Reading an antibody interface with Immunity protein 8

The target, Immunity protein 8 of a Thermomonosporaceae polymorphic toxin system: MNEAVLIEVTVLWAEHLGAPWPEELYRVDDRDGDVVEIDGAMAGCISTYVQDRGVLDAKRSRILQACARDLQKILPHLHGEGAQYIRRLIRMAELIGRPEDAVTSSS

The starting antibody Fv: VH: QVQLQESGAGLVKPSETLSLTCGVAGGSISGFIWSWIRQPPGKGLEWIGEIRYNGKTFYNPSLKSRVTISVDTSKSQFSLKLSSVTAADTAVYYCARTDLGVPARYYEAYWGQGTLVTVSS VL: DIQMTQSPSILSASVGDRVTITCRASQSILFGLAWYQQKPGKAPTLVIYDADRLQSGVPSRFSGTESGTEFTLTISSLQPDDFATYYCQQYFGSQRTFGQGTKLEIK

Predicted complex (target, then binder):
Amino acid sequence: MNEAVLIEVTVLWAEHLGAPWPEELYRVDDRDGDVVEIDGAMAGCISTYVQDRGVLDAKRSRILQACARDLQKILPHLHGEGAQYIRRLIRMAELIGRPEDAVTSSS
Amino acid sequence: QVQLQESGAGLVKPSETLSLTCGVAGGSISGFIWSWIRQPPGKGLEWIGEIRYNGKTFYNPSLKSRVTISVDTSKSQFSLKLSSVTAADTAVYYCARTDLGVPARYYEAYWGQGTLVTVSS
Amino acid sequence: DIQMTQSPSILSASVGDRVTITCRASQSILFGLAWYQQKPGKAPTLVIYDADRLQSGVPSRFSGTESGTEFTLTISSLQPDDFATYYCQQYFGSQRTFGQGTKLEIK
């Protein structure tokens, strides 16, 4: 378990919970609603990771990474607060999903 | 601590519009999801619809043509209108704040006590 | 549209029994499933969220599991307070769908 990763994700998660829903993402919601679904699914995965002190089951991990890939497709169309909101989600997914965490664990 | 209370006419004539209001006390109405759910006597729960923090509404497909949900932030209220009612619309109607599927601090569901609306012929 | 099939409709059991209630989704809903308990004349109360997360204040004899599109609520040793009607609810995407309910009755 990498405590530095857990701390960084926990800080980003607290920032995410305090962030208002960006106005730009209302327009994405109007088109097809995919961002709202992805945000909710990722929130469930990230909150589980934080609550379980850096442990995430394989199925949630796969869902988190798939959601992050979908957000990466949306990100180029976003600017300002919308892009910042989405980058934070992607960053948390990257931190949680680092392969070296599984390989470099020295327990 | 958020408190929800349904209000409106308990008796509605067939073909008319059922209209309910949910008062929200002890918390902000902005930034949350506000839902209506109903339960016919002796039967199961049926989701009617919700209004989200961006003002976007989502409705049960079976009711969609007859349902309107709206928010009045100045009165800390949200409302339900269900048009062209029949006896099948007789139910206990609940208002709720449900944060499931949205990044929220804690997963809490706040429900009103429910109000019976009877559609009598 | 996502359909939720809940079974059984009625379950008769005795105090101390292990009981299991099942909901099946017509398509993938990830972990977007809650279990509610409802007693006569009262609003429903949340028991399980995100398929397997126990709500605060709910006894640990309640648990939820997920396998693909099949979700279960288990009560490991039934207590008198547990006789109620139980509903699953999916909240994937823009719609919510309740299961038909399971009335848990004393035998």

The site is largely helical. Initially, the heavy chain meets target H16, W21, Y26, D39 and A43, while the light chain meets target Q51, D52, K59, R60 and I63. Numbering runs sequentially along each chain, and the baseline is the best design so far. All structures and binding outcomes here are computed, and none has been measured.

1. Heavy-chain A104 grazes target L17, and light-chain L30 rests on target I63. How is predicted binding affected by heavy-chain A104I with light-chain L30W? Negatively, so the baseline stays. No reliable pose emerges. Either larger side chain might crowd the interface, but their effects cannot be separated.

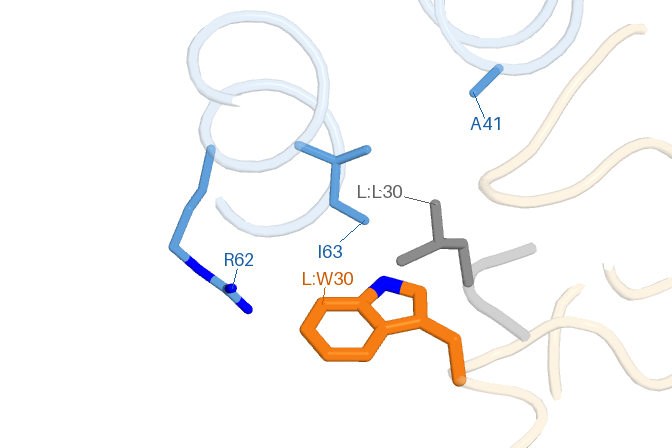
Light-chain L30W near target A41, R62 and I63, with the old side chain gray, the new one orange and target residues blue. These views use one predicted model apiece and draw its polar contacts as dashes; the description keeps to bonds found in a majority of the models.

2. Heavy-chain G31 and Y106 make no lasting contact with the target. What do heavy-chain G31N and Y106F do to binding? They strengthen it in the prediction, and both join the baseline. Neither new residue holds a contact, and heavy-chain P103 loses its packing against target A43, so the contacts leave the gain unexplained.

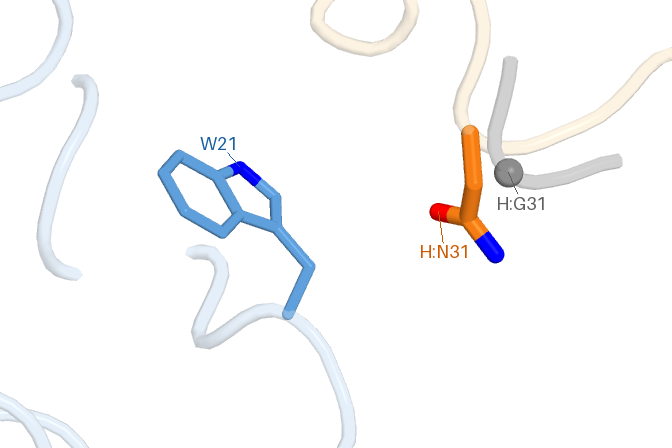
Heavy-chain G31N, shown with target W21.

3. Light-chain L30 lies against target I63. How does predicted affinity change with light-chain L30D? It rises, and the mutation is kept. The aspartate only brushes target K59. Elsewhere, heavy-chain N31 now meets target P20 and hydrogen-bonds to the backbone of target A19 and W21, while heavy-chain N54 and light-chain E66 lose some packing. An acid may suit the positive charges of target K59 and R60, though the gain could also be indirect.

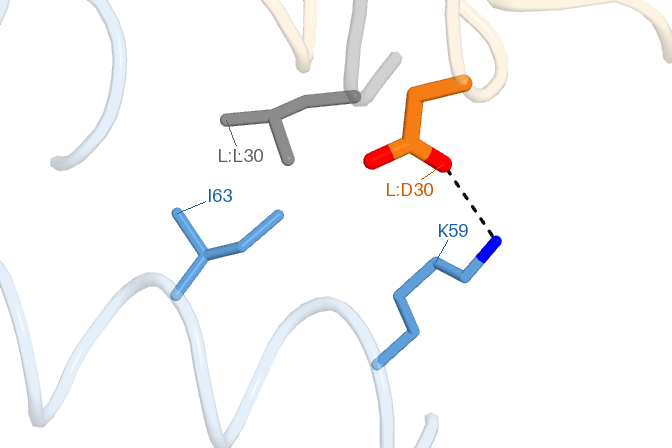
Light-chain L30D beside target K59 and I63.

4. Heavy-chain R105 forms a salt bridge with target D39 and leans on target G40 and A43, while light-chain D30 skims target K59. Can heavy-chain R105L with light-chain D30E be regarded as beneficial? No, the pair is predicted to be detrimental and is dropped. The leucine touches target W13 and A43, and the glutamate finds no stable partner. Removing a positive charge beside target D39 may be costly, but neither mutation is tested alone.

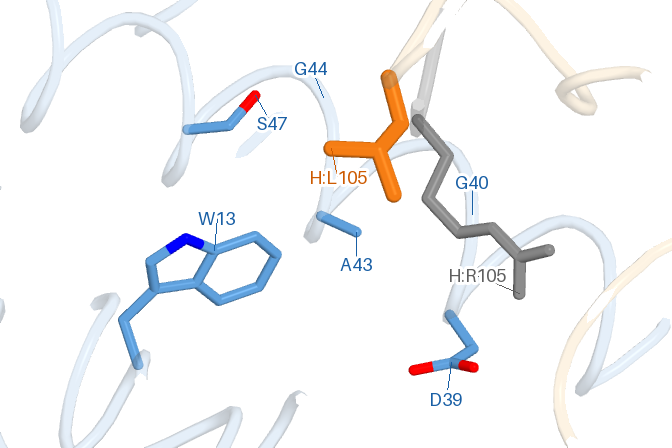
Heavy-chain R105L among target W13, D39, G40 and A43.

5. Light-chain D30 grazes target K59, and light-chain Y49, in the framework, hydrogen-bonds to target Q51. Do light-chain D30Q and Y49A leave binding better or worse? Neither; predicted binding is about equal, and the baseline stands. The glutamine reaches target I63, the alanine loses the hydrogen bond, and heavy-chain R105 loses its salt bridge to target D39. Those polar links may be dispensable, or the new packing may offset their loss.

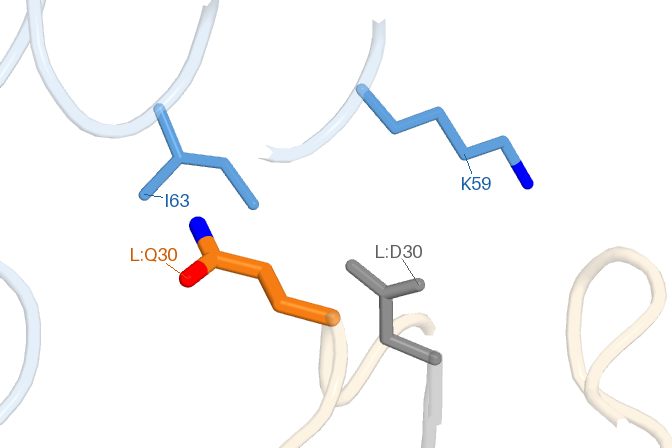
Light-chain D30Q beside target K59 and I63.

6. Heavy-chain E108 has no regular target partner, and light-chain G93 just reaches target E37. How is predicted binding affected by heavy-chain E108F with light-chain G93M? Very positively, and both are carried forward. The methionine packs against target E37, while the phenylalanine makes no lasting contact. The pose shifts: heavy-chain V102 meets target W21, heavy-chain N54 regains target Y26, and heavy-chain N31 gives up its hydrogen bonds to the target backbone. Added packing and one less acid facing an acidic target could each help, although heavy-chain E50 now sits near the like charge of target E37.

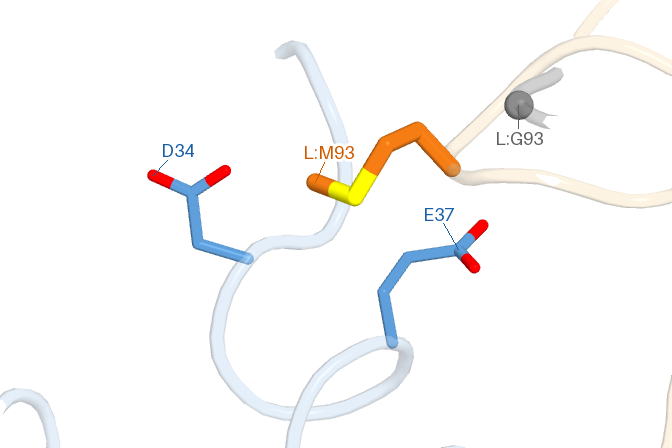
Light-chain G93M near target D34 and E37.

7. Light-chain D52, in CDR-L2, forms a salt bridge with target R60. What does light-chain D52Y do to binding? It greatly weakens predicted binding and is discarded. The tyrosine holds no contact, and the pose moves, taking heavy-chain Y53 off target W21 and heavy-chain P103 off target D39. The charge pair, which a neutral ring cannot reproduce, probably helps orient the whole antibody.

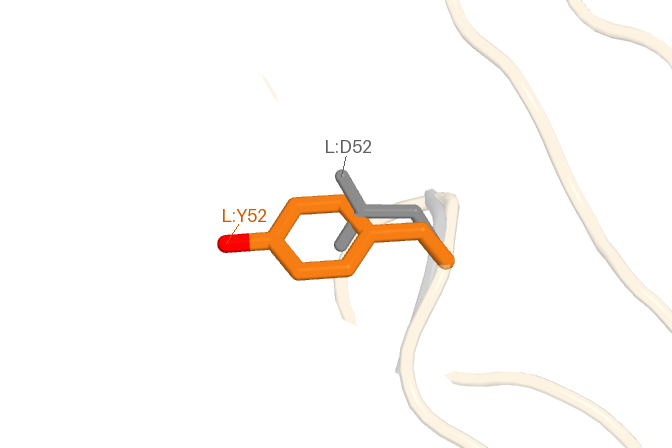
Light-chain D52Y, with the old binder laid onto the new pose and no target residue close enough to draw.

8. Heavy-chain Y53 sits against target W21 and V36, and light-chain F31 against target K59, R60 and I63. How does predicted affinity change with heavy-chain Y53I and light-chain F31V? It holds steady, and neither is adopted. The isoleucine contacts target Y26 instead, the valine keeps the phenylalanine's partners, and light-chain D30 gains a backbone hydrogen bond with target K59. Neither position appears to require an aromatic ring.

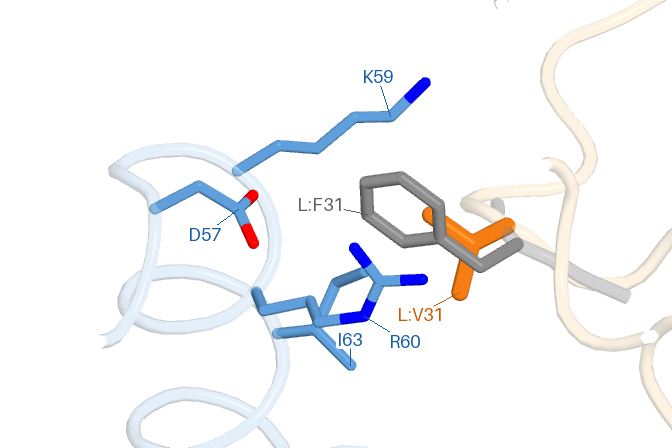
Light-chain F31V with target D57, K59, R60 and I63.

9. Heavy-chain P103, in CDR-H3, nestles among target W13, H16, L17, D39 and A43. Can heavy-chain P103Y be regarded as beneficial? No, it is computed to be detrimental, so proline stays. The tyrosine keeps none of those contacts, and heavy-chain Y53 and V102 leave target W21. The compact, rigid proline likely fits a hollow too tight for tyrosine.

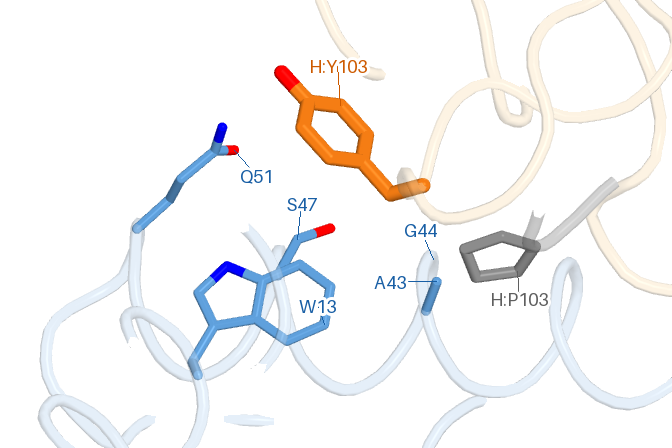
Heavy-chain P103Y near target W13, A43, S47 and Q51, with the old binder laid onto the new pose.

10. Heavy-chain R52 lies along target V36 and E37, forming a salt bridge with the latter, and heavy-chain R105 hydrogen-bonds to the backbone of target G40. Do heavy-chain R52Y and R105A leave binding better or worse? Far worse, by prediction, and both are rejected. The variant cannot be placed with confidence. Losing both arginines beside an acidic helix is a plausible cause, though the share of each is unknown.

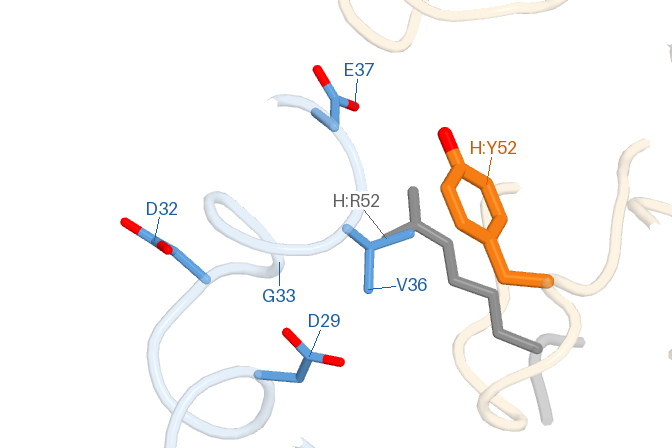
Heavy-chain R52Y near target D29, D32, V36 and E37.

11. In the baseline, heavy-chain F106 now contacts target E37, and light-chain D30 contacts target I63. How is predicted binding affected by heavy-chain F106T with light-chain D30L? Very negatively, so neither is kept. The threonine loses contact, the leucine only grazes target I63, and the shifted pose breaks the salt bridge from heavy-chain R52 to target E37. Step 3 suggests that restoring leucine is part of the cost, and losing the ring may add to it.

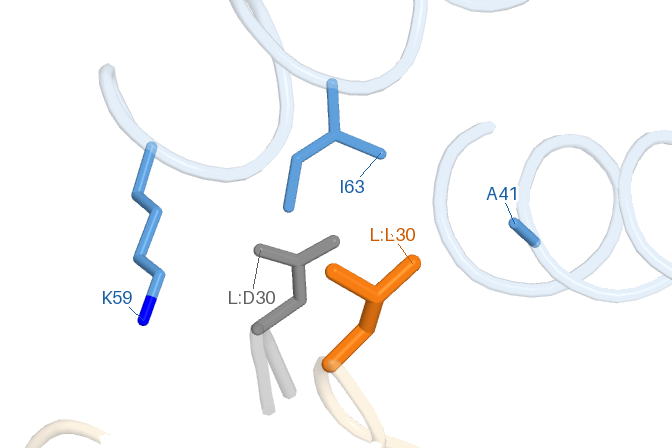
Light-chain D30L near target A41, K59 and I63.

12. Light-chain D30 and F31 share target I63, and the phenylalanine also covers target K59 and R60. What do light-chain D30V and F31Q do to binding? They sharply weaken modelled binding, and the baseline is retained. In an altered pose, the valine meets target G44, C45 and R60, and the glutamine meets target G44. Polar glutamine may suit the phenylalanine's patch poorly, but the lost aspartate could matter too.

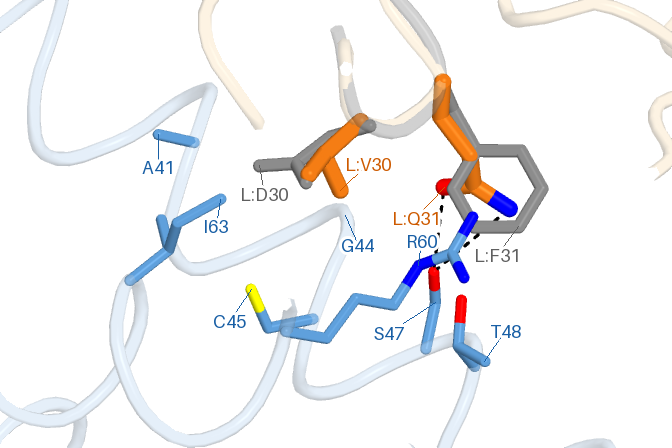
Light-chain F31Q and D30V near target G44, C45, R60 and I63, with the old binder laid onto the new pose.

13. Light-chain F31 rests on target K59, R60 and I63. How does predicted affinity change with light-chain F31L? It stays about level, and the baseline is unchanged. Leucine keeps the same partners, as valine does in step 8. Nonpolar side chains of different sizes seem able to cover the isoleucine and the hydrocarbon stems of the lysine and arginine.

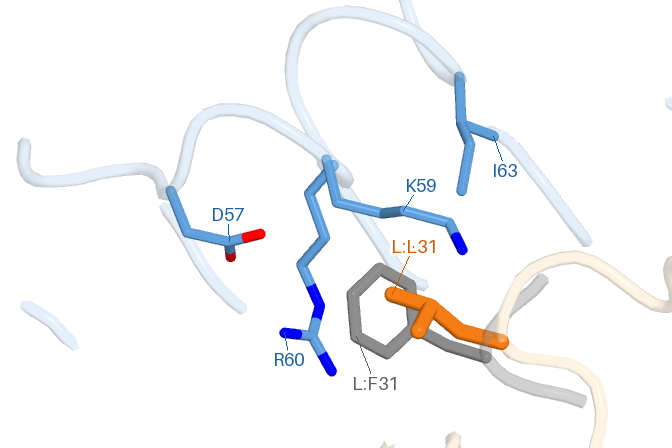
Light-chain F31L with target D57, K59, R60 and I63.

14. Heavy-chain R52 pairs with target E37, and heavy-chain P103 sits among target W13, H16, L17, D39 and A43. Can heavy-chain R52T with P103E be regarded as beneficial? No, the pair is predicted to be severely detrimental and is dropped. No dependable pose is found. Threonine cannot supply the salt bridge, and glutamate would probably put a charge in a partly nonpolar hollow beside acidic target D39.

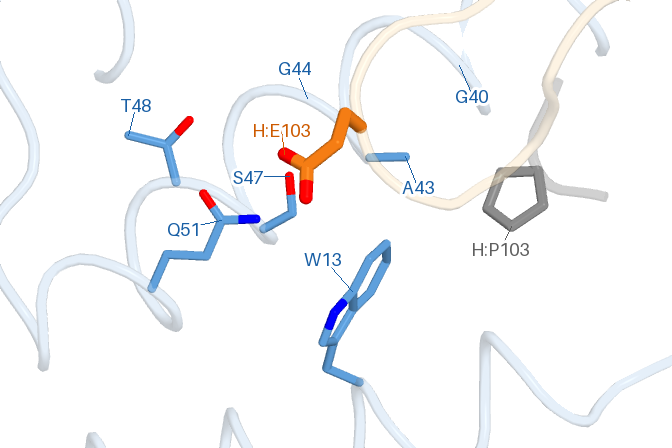
Heavy-chain P103E near target W13, G40 and A43, with the variant laid onto the earlier design's pose.

15. Heavy-chain Y53 touches target W21 and V36, and light-chain R96 forms a salt bridge with target E37. Do heavy-chain Y53F and light-chain R96H leave binding better or worse? Neither; computed binding looks about equal, so the baseline holds. The phenylalanine preserves the packing, while the histidine loses contact. Both the tyrosine hydroxyl and this salt bridge appear dispensable.

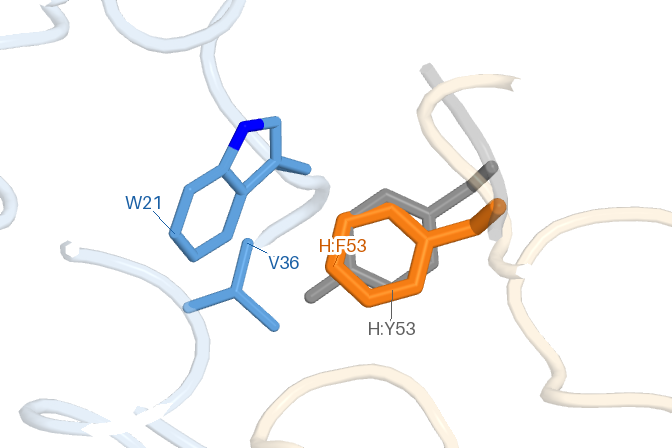
Heavy-chain Y53F beside target W21 and V36.

16. Light-chain S94 makes a backbone hydrogen bond with target E37. How is predicted binding affected by light-chain S94R? It isn't, really, and serine stays. The arginine retains that bond and adds salt bridges to target D30 and D34. The cost of stripping water from the charges and fixing a flexible side chain may cancel their attraction.

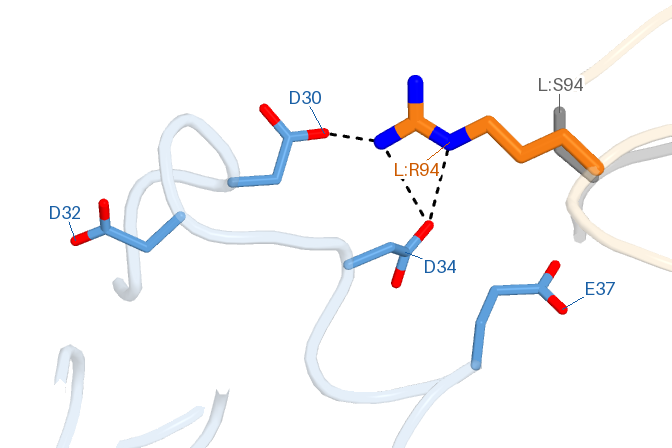
Light-chain S94R near target D30, D32, D34 and E37.

The best design carries heavy-chain G31N, Y106F and E108F with light-chain L30D and G93M, and is predicted to bind far better than the start: VH: QVQLQESGAGLVKPSETLSLTCGVAGGSISNFIWSWIRQPPGKGLEWIGEIRYNGKTFYNPSLKSRVTISVDTSKSQFSLKLSSVTAADTAVYYCARTDLGVPARFYFAYWGQGTLVTVSS VL: DIQMTQSPSILSASVGDRVTITCRASQSIDFGLAWYQQKPGKAPTLVIYDADRLQSGVPSRFSGTESGTEFTLTISSLQPDDFATYYCQQYFMSQRTFGQGTKLEIK

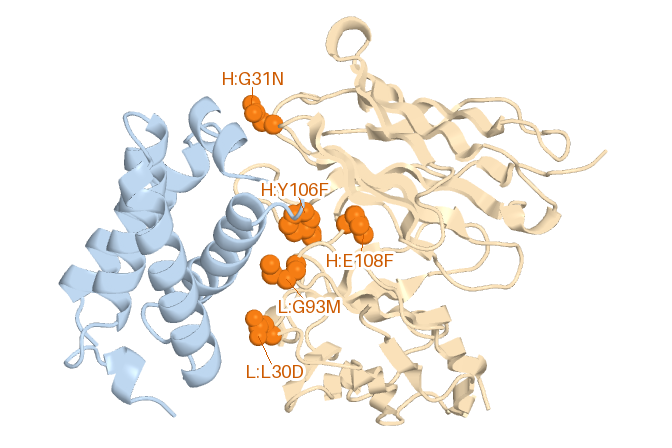
The final complex, with the target pale blue, the binder pale orange and side chains that differ from the start as orange spheres.

Against this target, the predictions favor proline at heavy-chain 103, among target W13, H16 and L17, and aspartate at light-chain 52, opposite target R60. They also prefer aspartate to leucine at light-chain 30. Each of these preferences rests on a single mutation.

Paired mutations suggest, less firmly, surrounding target E37 with heavy-chain R52, heavy-chain F106 and light-chain M93, whose benefit cannot be separated from that of heavy-chain F108. They also support keeping heavy-chain R105. Light-chain 31 and heavy-chain 53 accept either aromatic or aliphatic side chains.

The predictions argue against tyrosine in the proline's hollow or in place of the acid facing target R60. Adding charge to that hollow, removing the heavy-chain interface arginines and making light-chain 31 polar also look risky, while extra salt bridges to target D30 and D34 bring no clear predicted gain.